Target, a zinicin-like metallopeptidase from Pirellulales (possibly a single domain of it): MSVSLIVTKSIDRDYNETGDSISDADWIAFIESDSALALRTEPFEATAPDGGVIRMSVPPGQSEMALNDGTRIPFLALSRGELSMRYHPDMEDVSNLVRQKVAQIAHHFNALITSDAGDEFLEW

Starting binder, a 126-residue nanobody (VHH): QVQLVESGGGLVQAGDSLRLSCAASGRTFDLYTVAWFRQAPGKEREFVAAILLDYNATYYADSVRGRFTISKDNAKNTVNLRMNSLKSEDTAIYYCAASDEDGDSFSVDESGYAYWGQGTQVTVSS

The two are predicted to dock like this:
Amino acid sequence: MSVSLIVTKSIDRDYNETGDSISDADWIAFIESDSALALRTEPFEATAPDGGVIRMSVPPGQSEMALNDGTRIPFLALSRGELSMRYHPDMEDVSNLVRQKVAQIAHHFNALITSDAGDEFLEW
Amino acid sequence: QVQLVESGGGLVQAGDSLRLSCAASGRTFDLYTVAWFRQAPGKEREFVAAILLDYNATYYADSVRGRFTISKDNAKNTVNLRMNSLKSEDTAIYYCAASDEDGDSFSVDESGYAYWGQGTQVTVSS
């Protein structure tokens, strides 16, 4: 489907499910403190074949990030003490704003960055 | 080209649970929406559930809401359909479908999806 970028406080994700976690409250507080970030609380809308409006539920802890051009993108989502989002190859560029924000967040939570394509931690 | 492969179908008793998985093979990392459809014998294929991968946002047909759960499994890079409290009317071939159109919307119509799996049979006996 896609490769995920993961921010986690658990060093050994394969063998230890009881590691440290990022709390819901701390995640919400961080989002509220950063003007580029917001929690996504509104459902998504789609058009049914009959022209009516269908609404999709968004789980708690899903965020969005505002880019410099004013567009908003899906960003890290908290689930079971870990943050995740789609990994995009452009994040390999140190000047990428999304990469920089993820690095800031990982540093803030004293967390590690990895992807679900491998076991290596990223040094961002 | 993207190939979708469903797994996890089988024969179960009414009231049982079953978990279907959908995996993508090929050279794509740009799937944005995944849905499950199903087709019972003699009926048209119908929408079951969808997920927007970038938001984990989900939607369910009324007939399955509260019993079925669609989810993304990051570790296995699959989209799963967990089916609880199965009924005989859930008997069908279940199809995974996906869209590579970037966006924050989905479709309950088959025409919204460019990629389709071969289907997996689920049979619920009473």

The site consisted of target strands and neighboring loops. In the starting model, the binder's CDR2 lay against target F44, M56 and P74, while CDR3 reached target A46, P49 and I54. CDR1 and CDR2 both met target R86, and framework and CDR1 residues gathered around the target's N-terminal M1. Residues are numbered sequentially along each chain, not by an antibody scheme. All structures and all verdicts on binding came from computation, not measurement.

## Variant 1: E101R

The CDR3 mutation E101R left predicted binding essentially unchanged. Neither glutamate nor arginine made lasting contact with the target, which probably explains why a charge reversal mattered so little. The starting design remained the current lead.

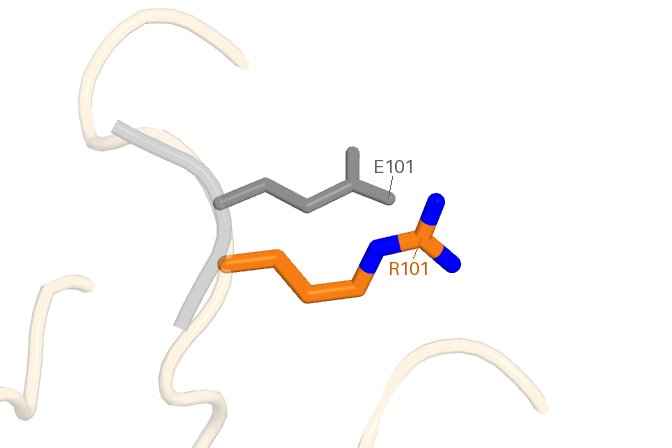
E101R, with no target residue near enough to draw; close-ups show the old side chain in gray, the new in orange and target residues in blue. The close-ups each come from a single predicted structure, whose polar contacts are dashed; a bond that most other predictions lack is treated as absent in the text.

## Variant 2: Y55V

Y55V, in CDR2, gave a far poorer predicted binder. The tyrosine had rested against target F44, E64 and P74, a spread that valine was probably too short to cover. The variant could not be placed reliably on the target, so its contacts were unknown.

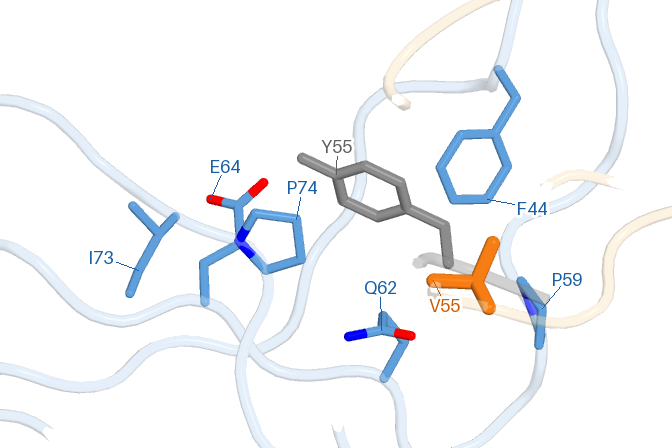
Y55V with target F44, P59, Q62, E64, I73 and P74.

## Variant 3: F106V

F106V, in CDR3, was expected to enhance affinity. Phenylalanine had touched target A46, I54 and M56; valine kept A46 and M56 but gave up I54. A smaller hydrophobic group may have fitted this nonpolar patch more comfortably, though the contacts alone did not explain the gain. This variant became the current lead.

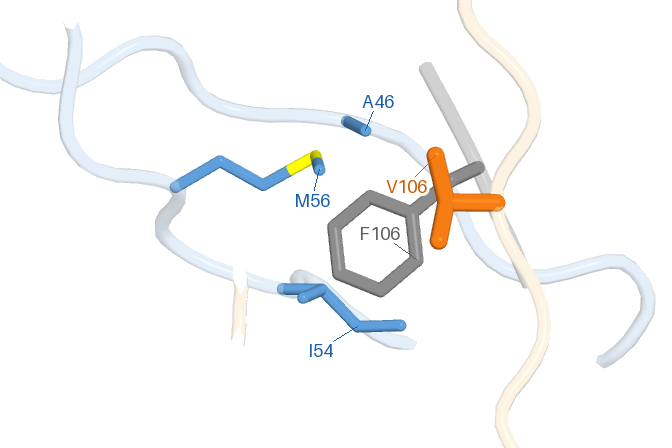
F106V beside target A46, I54 and M56.

## Variant 4: D54T

Adding D54T in CDR2 was expected to reduce affinity sharply. Aspartate had lain against target P74 and formed a salt bridge with target R86. Threonine touched both and hydrogen-bonded to R86, but lacked the complementary charge, a likely cause of the drop. A new salt bridge from binder D104 to target R40 did not compensate.

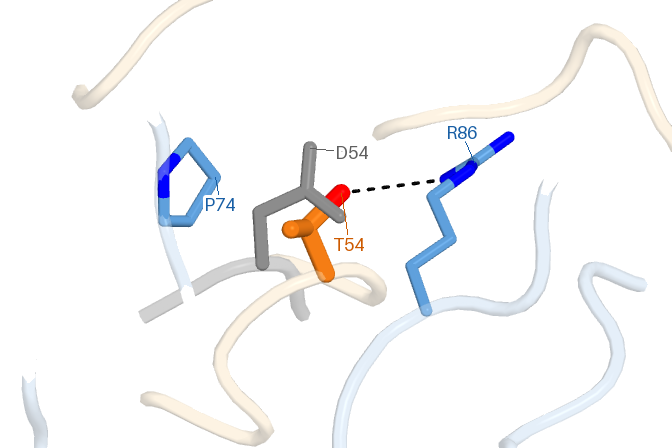
D54T with target P74 and R86.

## Variant 5: I51T

With I51T in CDR2, the nanobody was a much poorer predicted binder. Isoleucine had only grazed target M56, and threonine made no consistent contact. The cost may have been indirect, with a smaller, polar residue supporting the loops less well: binder L31, Y32 and N56 lost their packing against target M1, R86 and P59, respectively.

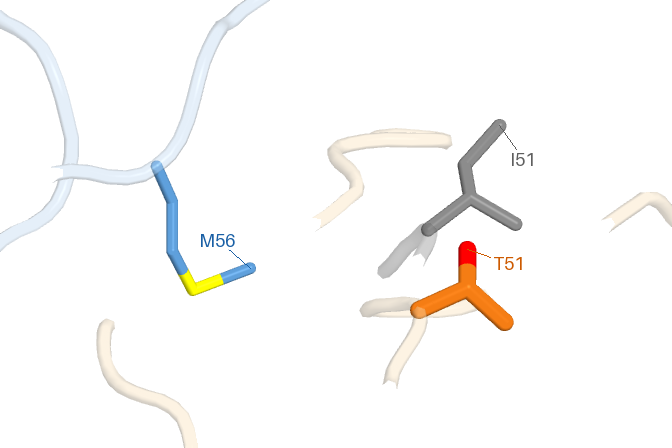
I51T near target M56.

## Variant 6: D54N

D54N produced a poorer predicted binder than the current lead. Asparagine, close to aspartate in shape, stayed against target P74 but replaced the salt bridge to target R86 with a hydrogen bond. Both neutral replacements had now lost ground, suggesting that the negative charge itself mattered.

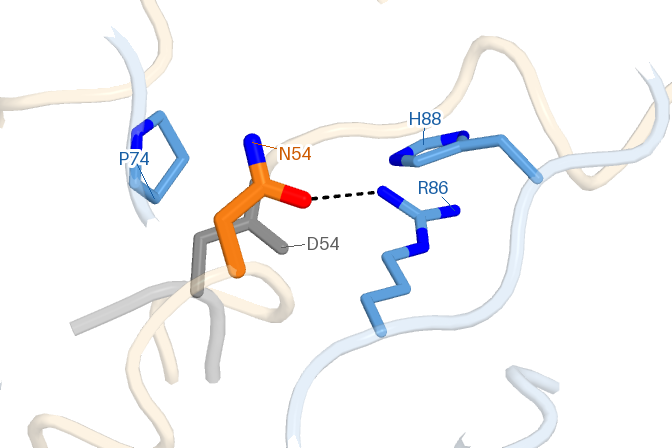
D54N with target P74, R86 and H88.

## Variant 7: S107I

A large reduction in affinity was predicted for S107I, in CDR3. Serine had sat against target P49, whereas isoleucine found no stable partner, and binder Y55 and N56 lost their packing with target E64 and P59. The bulkier, branched side chain may have disturbed how the loops settled.

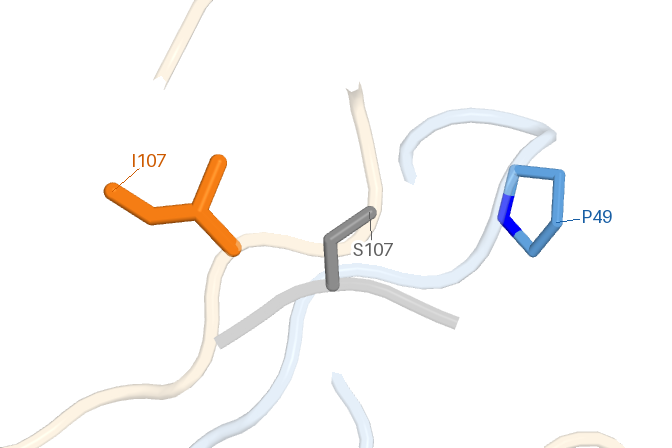
S107I near target P49.

## Variant 8: N56D

The CDR2 variant N56D was a far poorer predicted binder. Asparagine had contacted target P59 and hydrogen-bonded to target Q62. An aspartate side chain adds a charge and cannot donate a hydrogen bond. Either could have hurt, but no dependable model of the complex emerged to distinguish them.

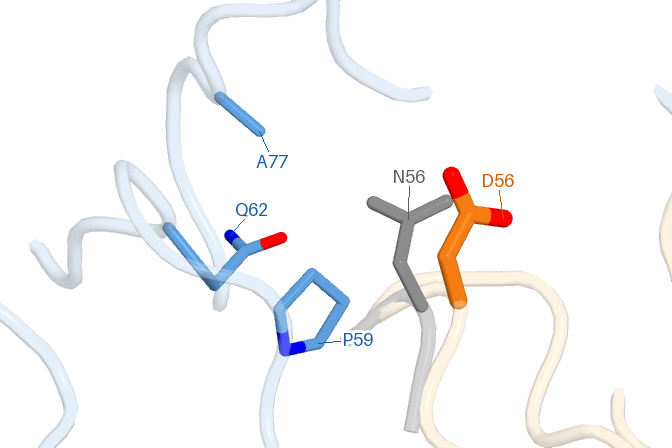
N56D with target P59, Q62 and A77.

## Variant 9: Y32W

Y32W, in CDR1, was expected to reduce affinity. Tyrosine had leaned on target R86, but tryptophan held no persistent contact, perhaps because the larger ring did not fit the same space. Hydrogen bonds from binder N56 to target Q62 and binder N74 to target S84 also disappeared.

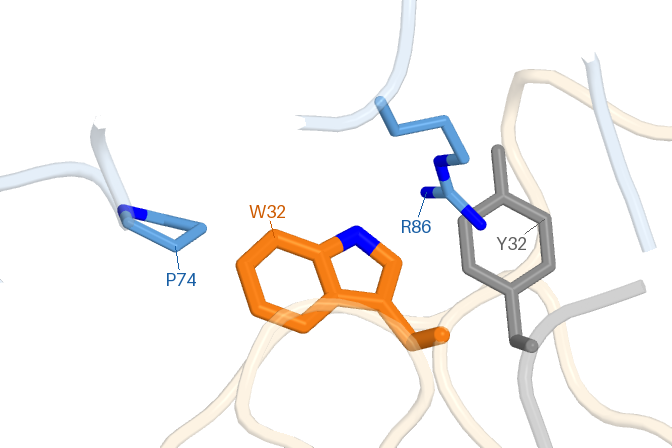
Y32W with target P74 and R86.

## Variant 10: A57F

A57F, in CDR2, made a poorer predicted binder. Alanine had touched target M56, and phenylalanine reached target F44 as well. However, the nanobody shifted on the target, and packing was lost between binder C22 and L31 and target M1, and between binder Y32 and target R86. The local gain apparently cost more elsewhere.

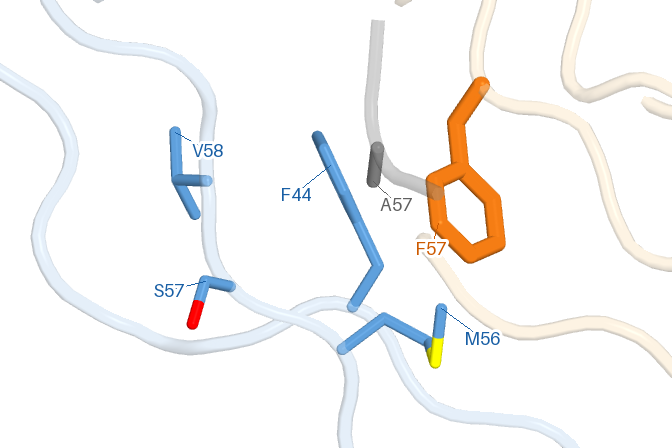
A57F with target F44, M56, S57 and V58.

## Variant 11: Y55W

Y55W yielded a better predicted binder. Tryptophan retained the tyrosine's contacts with target F44, E64 and P74 and added R40, Q62 and I73. Together with the valine result, this suggested that the site rewarded a broad aromatic surface, which can lie against both hydrophobic residues and the carbon stems of polar ones. The current lead now carried F106V and Y55W.

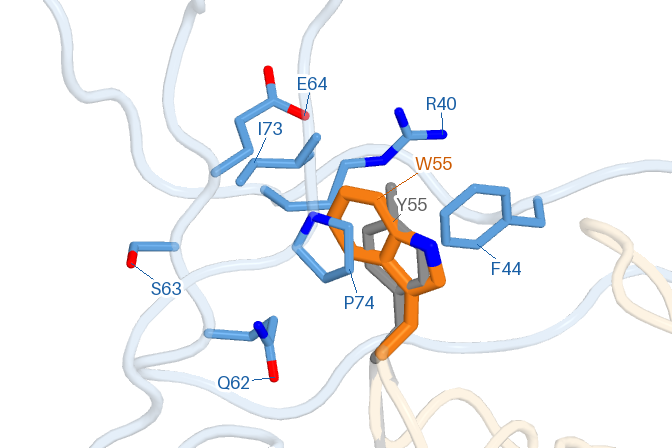
Y55W among target R40, F44, Q62, E64, I73 and P74.

## Variant 12: L53G

The CDR2 mutation L53G was expected to reduce affinity greatly. Leucine had only brushed target M1 and R86, and glycine kept neither contact. Backbone hydrogen bonds from binder L31 to target R86 and binder N77 to target M1 were also lost. Glycine may have loosened the loop or removed support for its neighbors.

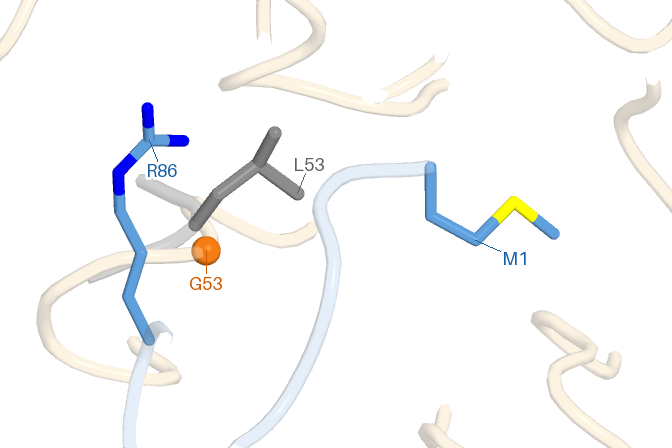
L53G near target M1 and R86.

## Variant 13: T28E

Enhanced affinity was predicted for T28E, in CDR1. Threonine had hydrogen-bonded to the backbone of target M1, while glutamate had no steady partner on the target. The benefit seemed to come from nearby rearrangement: binder D30 gained a salt bridge to target R86, and binder L31 gained packing and a backbone hydrogen bond with M1. These apparently outweighed the backbone hydrogen bonds lost by binder F29 and N77. T28E joined the current lead.

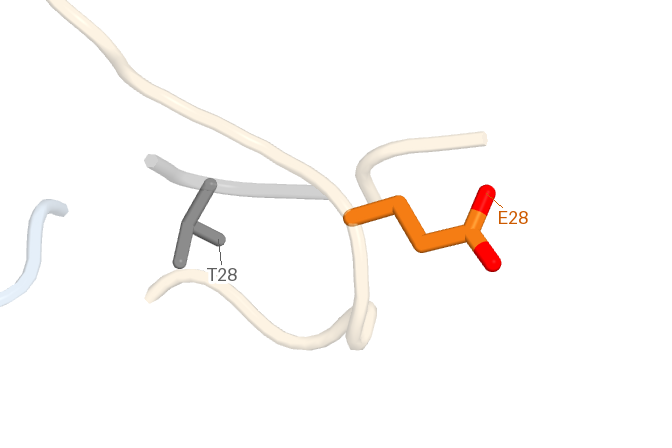
T28E, with the earlier binder superimposed on the new pose and no target residue close enough to draw.

## Variant 14: Y32K

The Y32K variant was a poorer predicted binder. Where tyrosine had rested against target R86, lysine put a positive charge beside that arginine, probably adding repulsion to the loss of the ring. Like tryptophan, it failed to reproduce the tyrosine's packing.

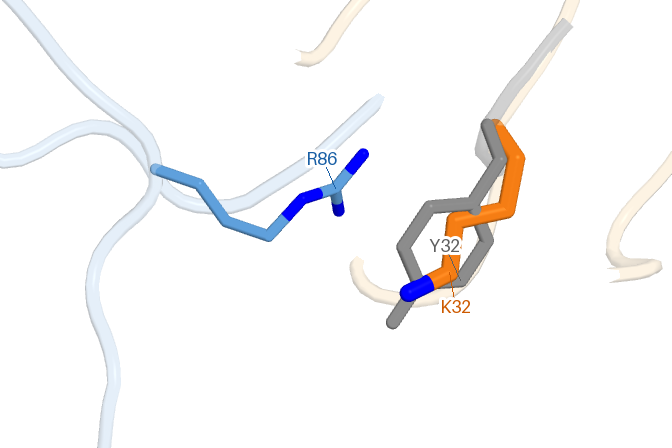
Y32K beside target R86.

## Variant 15: W55Y

Restoring tyrosine with W55Y was expected to reduce affinity. The smaller ring kept target F44 and P74 but lost R40, Q62, E64 and I73. Tryptophan's advantage therefore held with T28E present, consistent with its wider coverage.

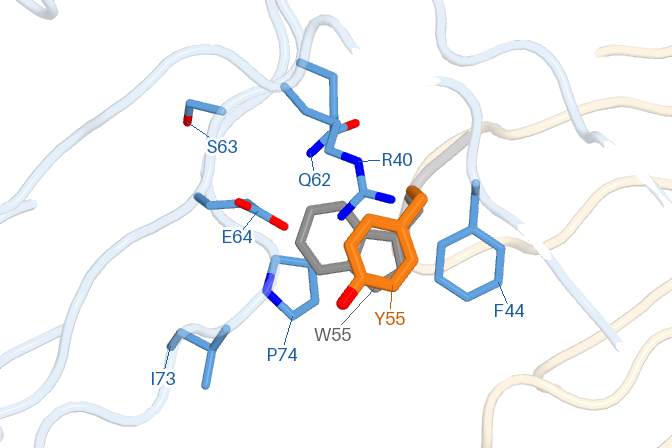
W55Y among target R40, F44, Q62, E64, I73 and P74.

## Variant 16: V34R

V34R, in CDR1, resulted in a much poorer predicted binder. Valine had made only glancing contact with target M1, and arginine formed no lasting contact. Binder C22 and L31 also lost their hold on M1, suggesting that a long, charged side chain disrupted the nonpolar surroundings of that methionine.

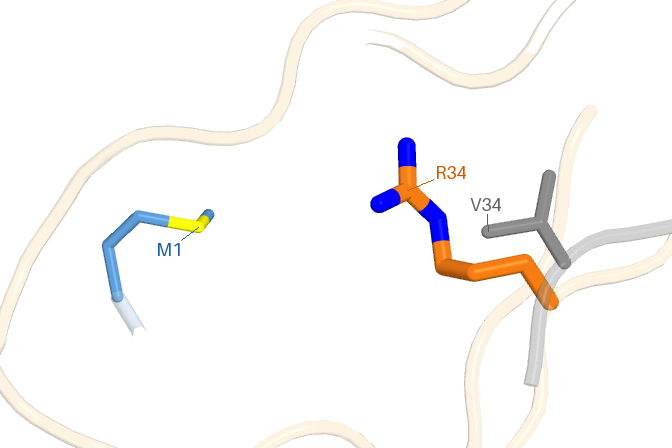
V34R near target M1.

## The design and the site

The best design combined T28E, Y55W and F106V. It was a far better predicted binder than the start, and its interface was modelled with confidence.

Final sequence: QVQLVESGGGLVQAGDSLRLSCAASGREFDLYTVAWFRQAPGKEREFVAAILLDWNATYYADSVRGRFTISKDNAKNTVNLRMNSLKSEDTAIYYCAASDEDGDSVSVDESGYAYWGQGTQVTVSS

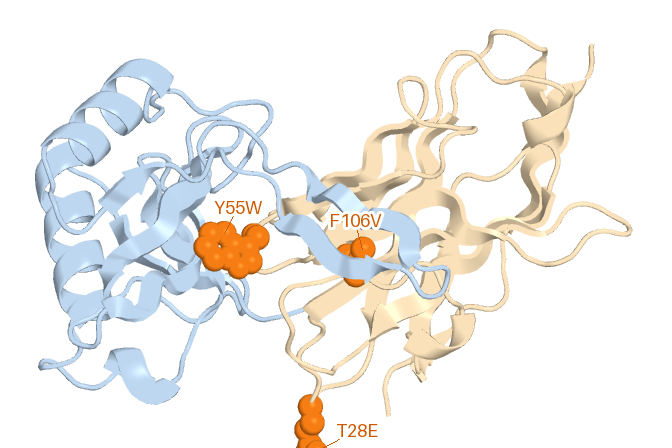
The whole final complex, with the target in pale blue, the binder in pale orange and side chains that differ from the start as orange spheres.

The predictions favored an interface built around CDR2. Binder position 55 did best with a large aromatic, tryptophan, spread over the target surface around F44, E64 and P74. Position 54 favored a negatively charged aspartate facing target R86, and position 56 a neutral asparagine beside target P59 and Q62. In CDR1, Y32 and D30 also engaged target R86, while glutamate at 28 appeared to help indirectly. In CDR3, a compact hydrophobic valine at 106 suited the patch at target M56.

The final model also held target M1 among binder C22, A24, F29, L31 and V79, and joined the backbones of binder T58 and target S57, although none of these binder positions was tested by mutation.

The predictions argued against removing the charge at binder position 54, shrinking 55, introducing lysine at 32, arginine at 34 or aspartate at 56, and adding bulk at 32, 57 or 107. They also favored keeping the binder's hydrophobic V34, I51 and L53, which hardly touched the target yet were each very costly to replace in the variants tried.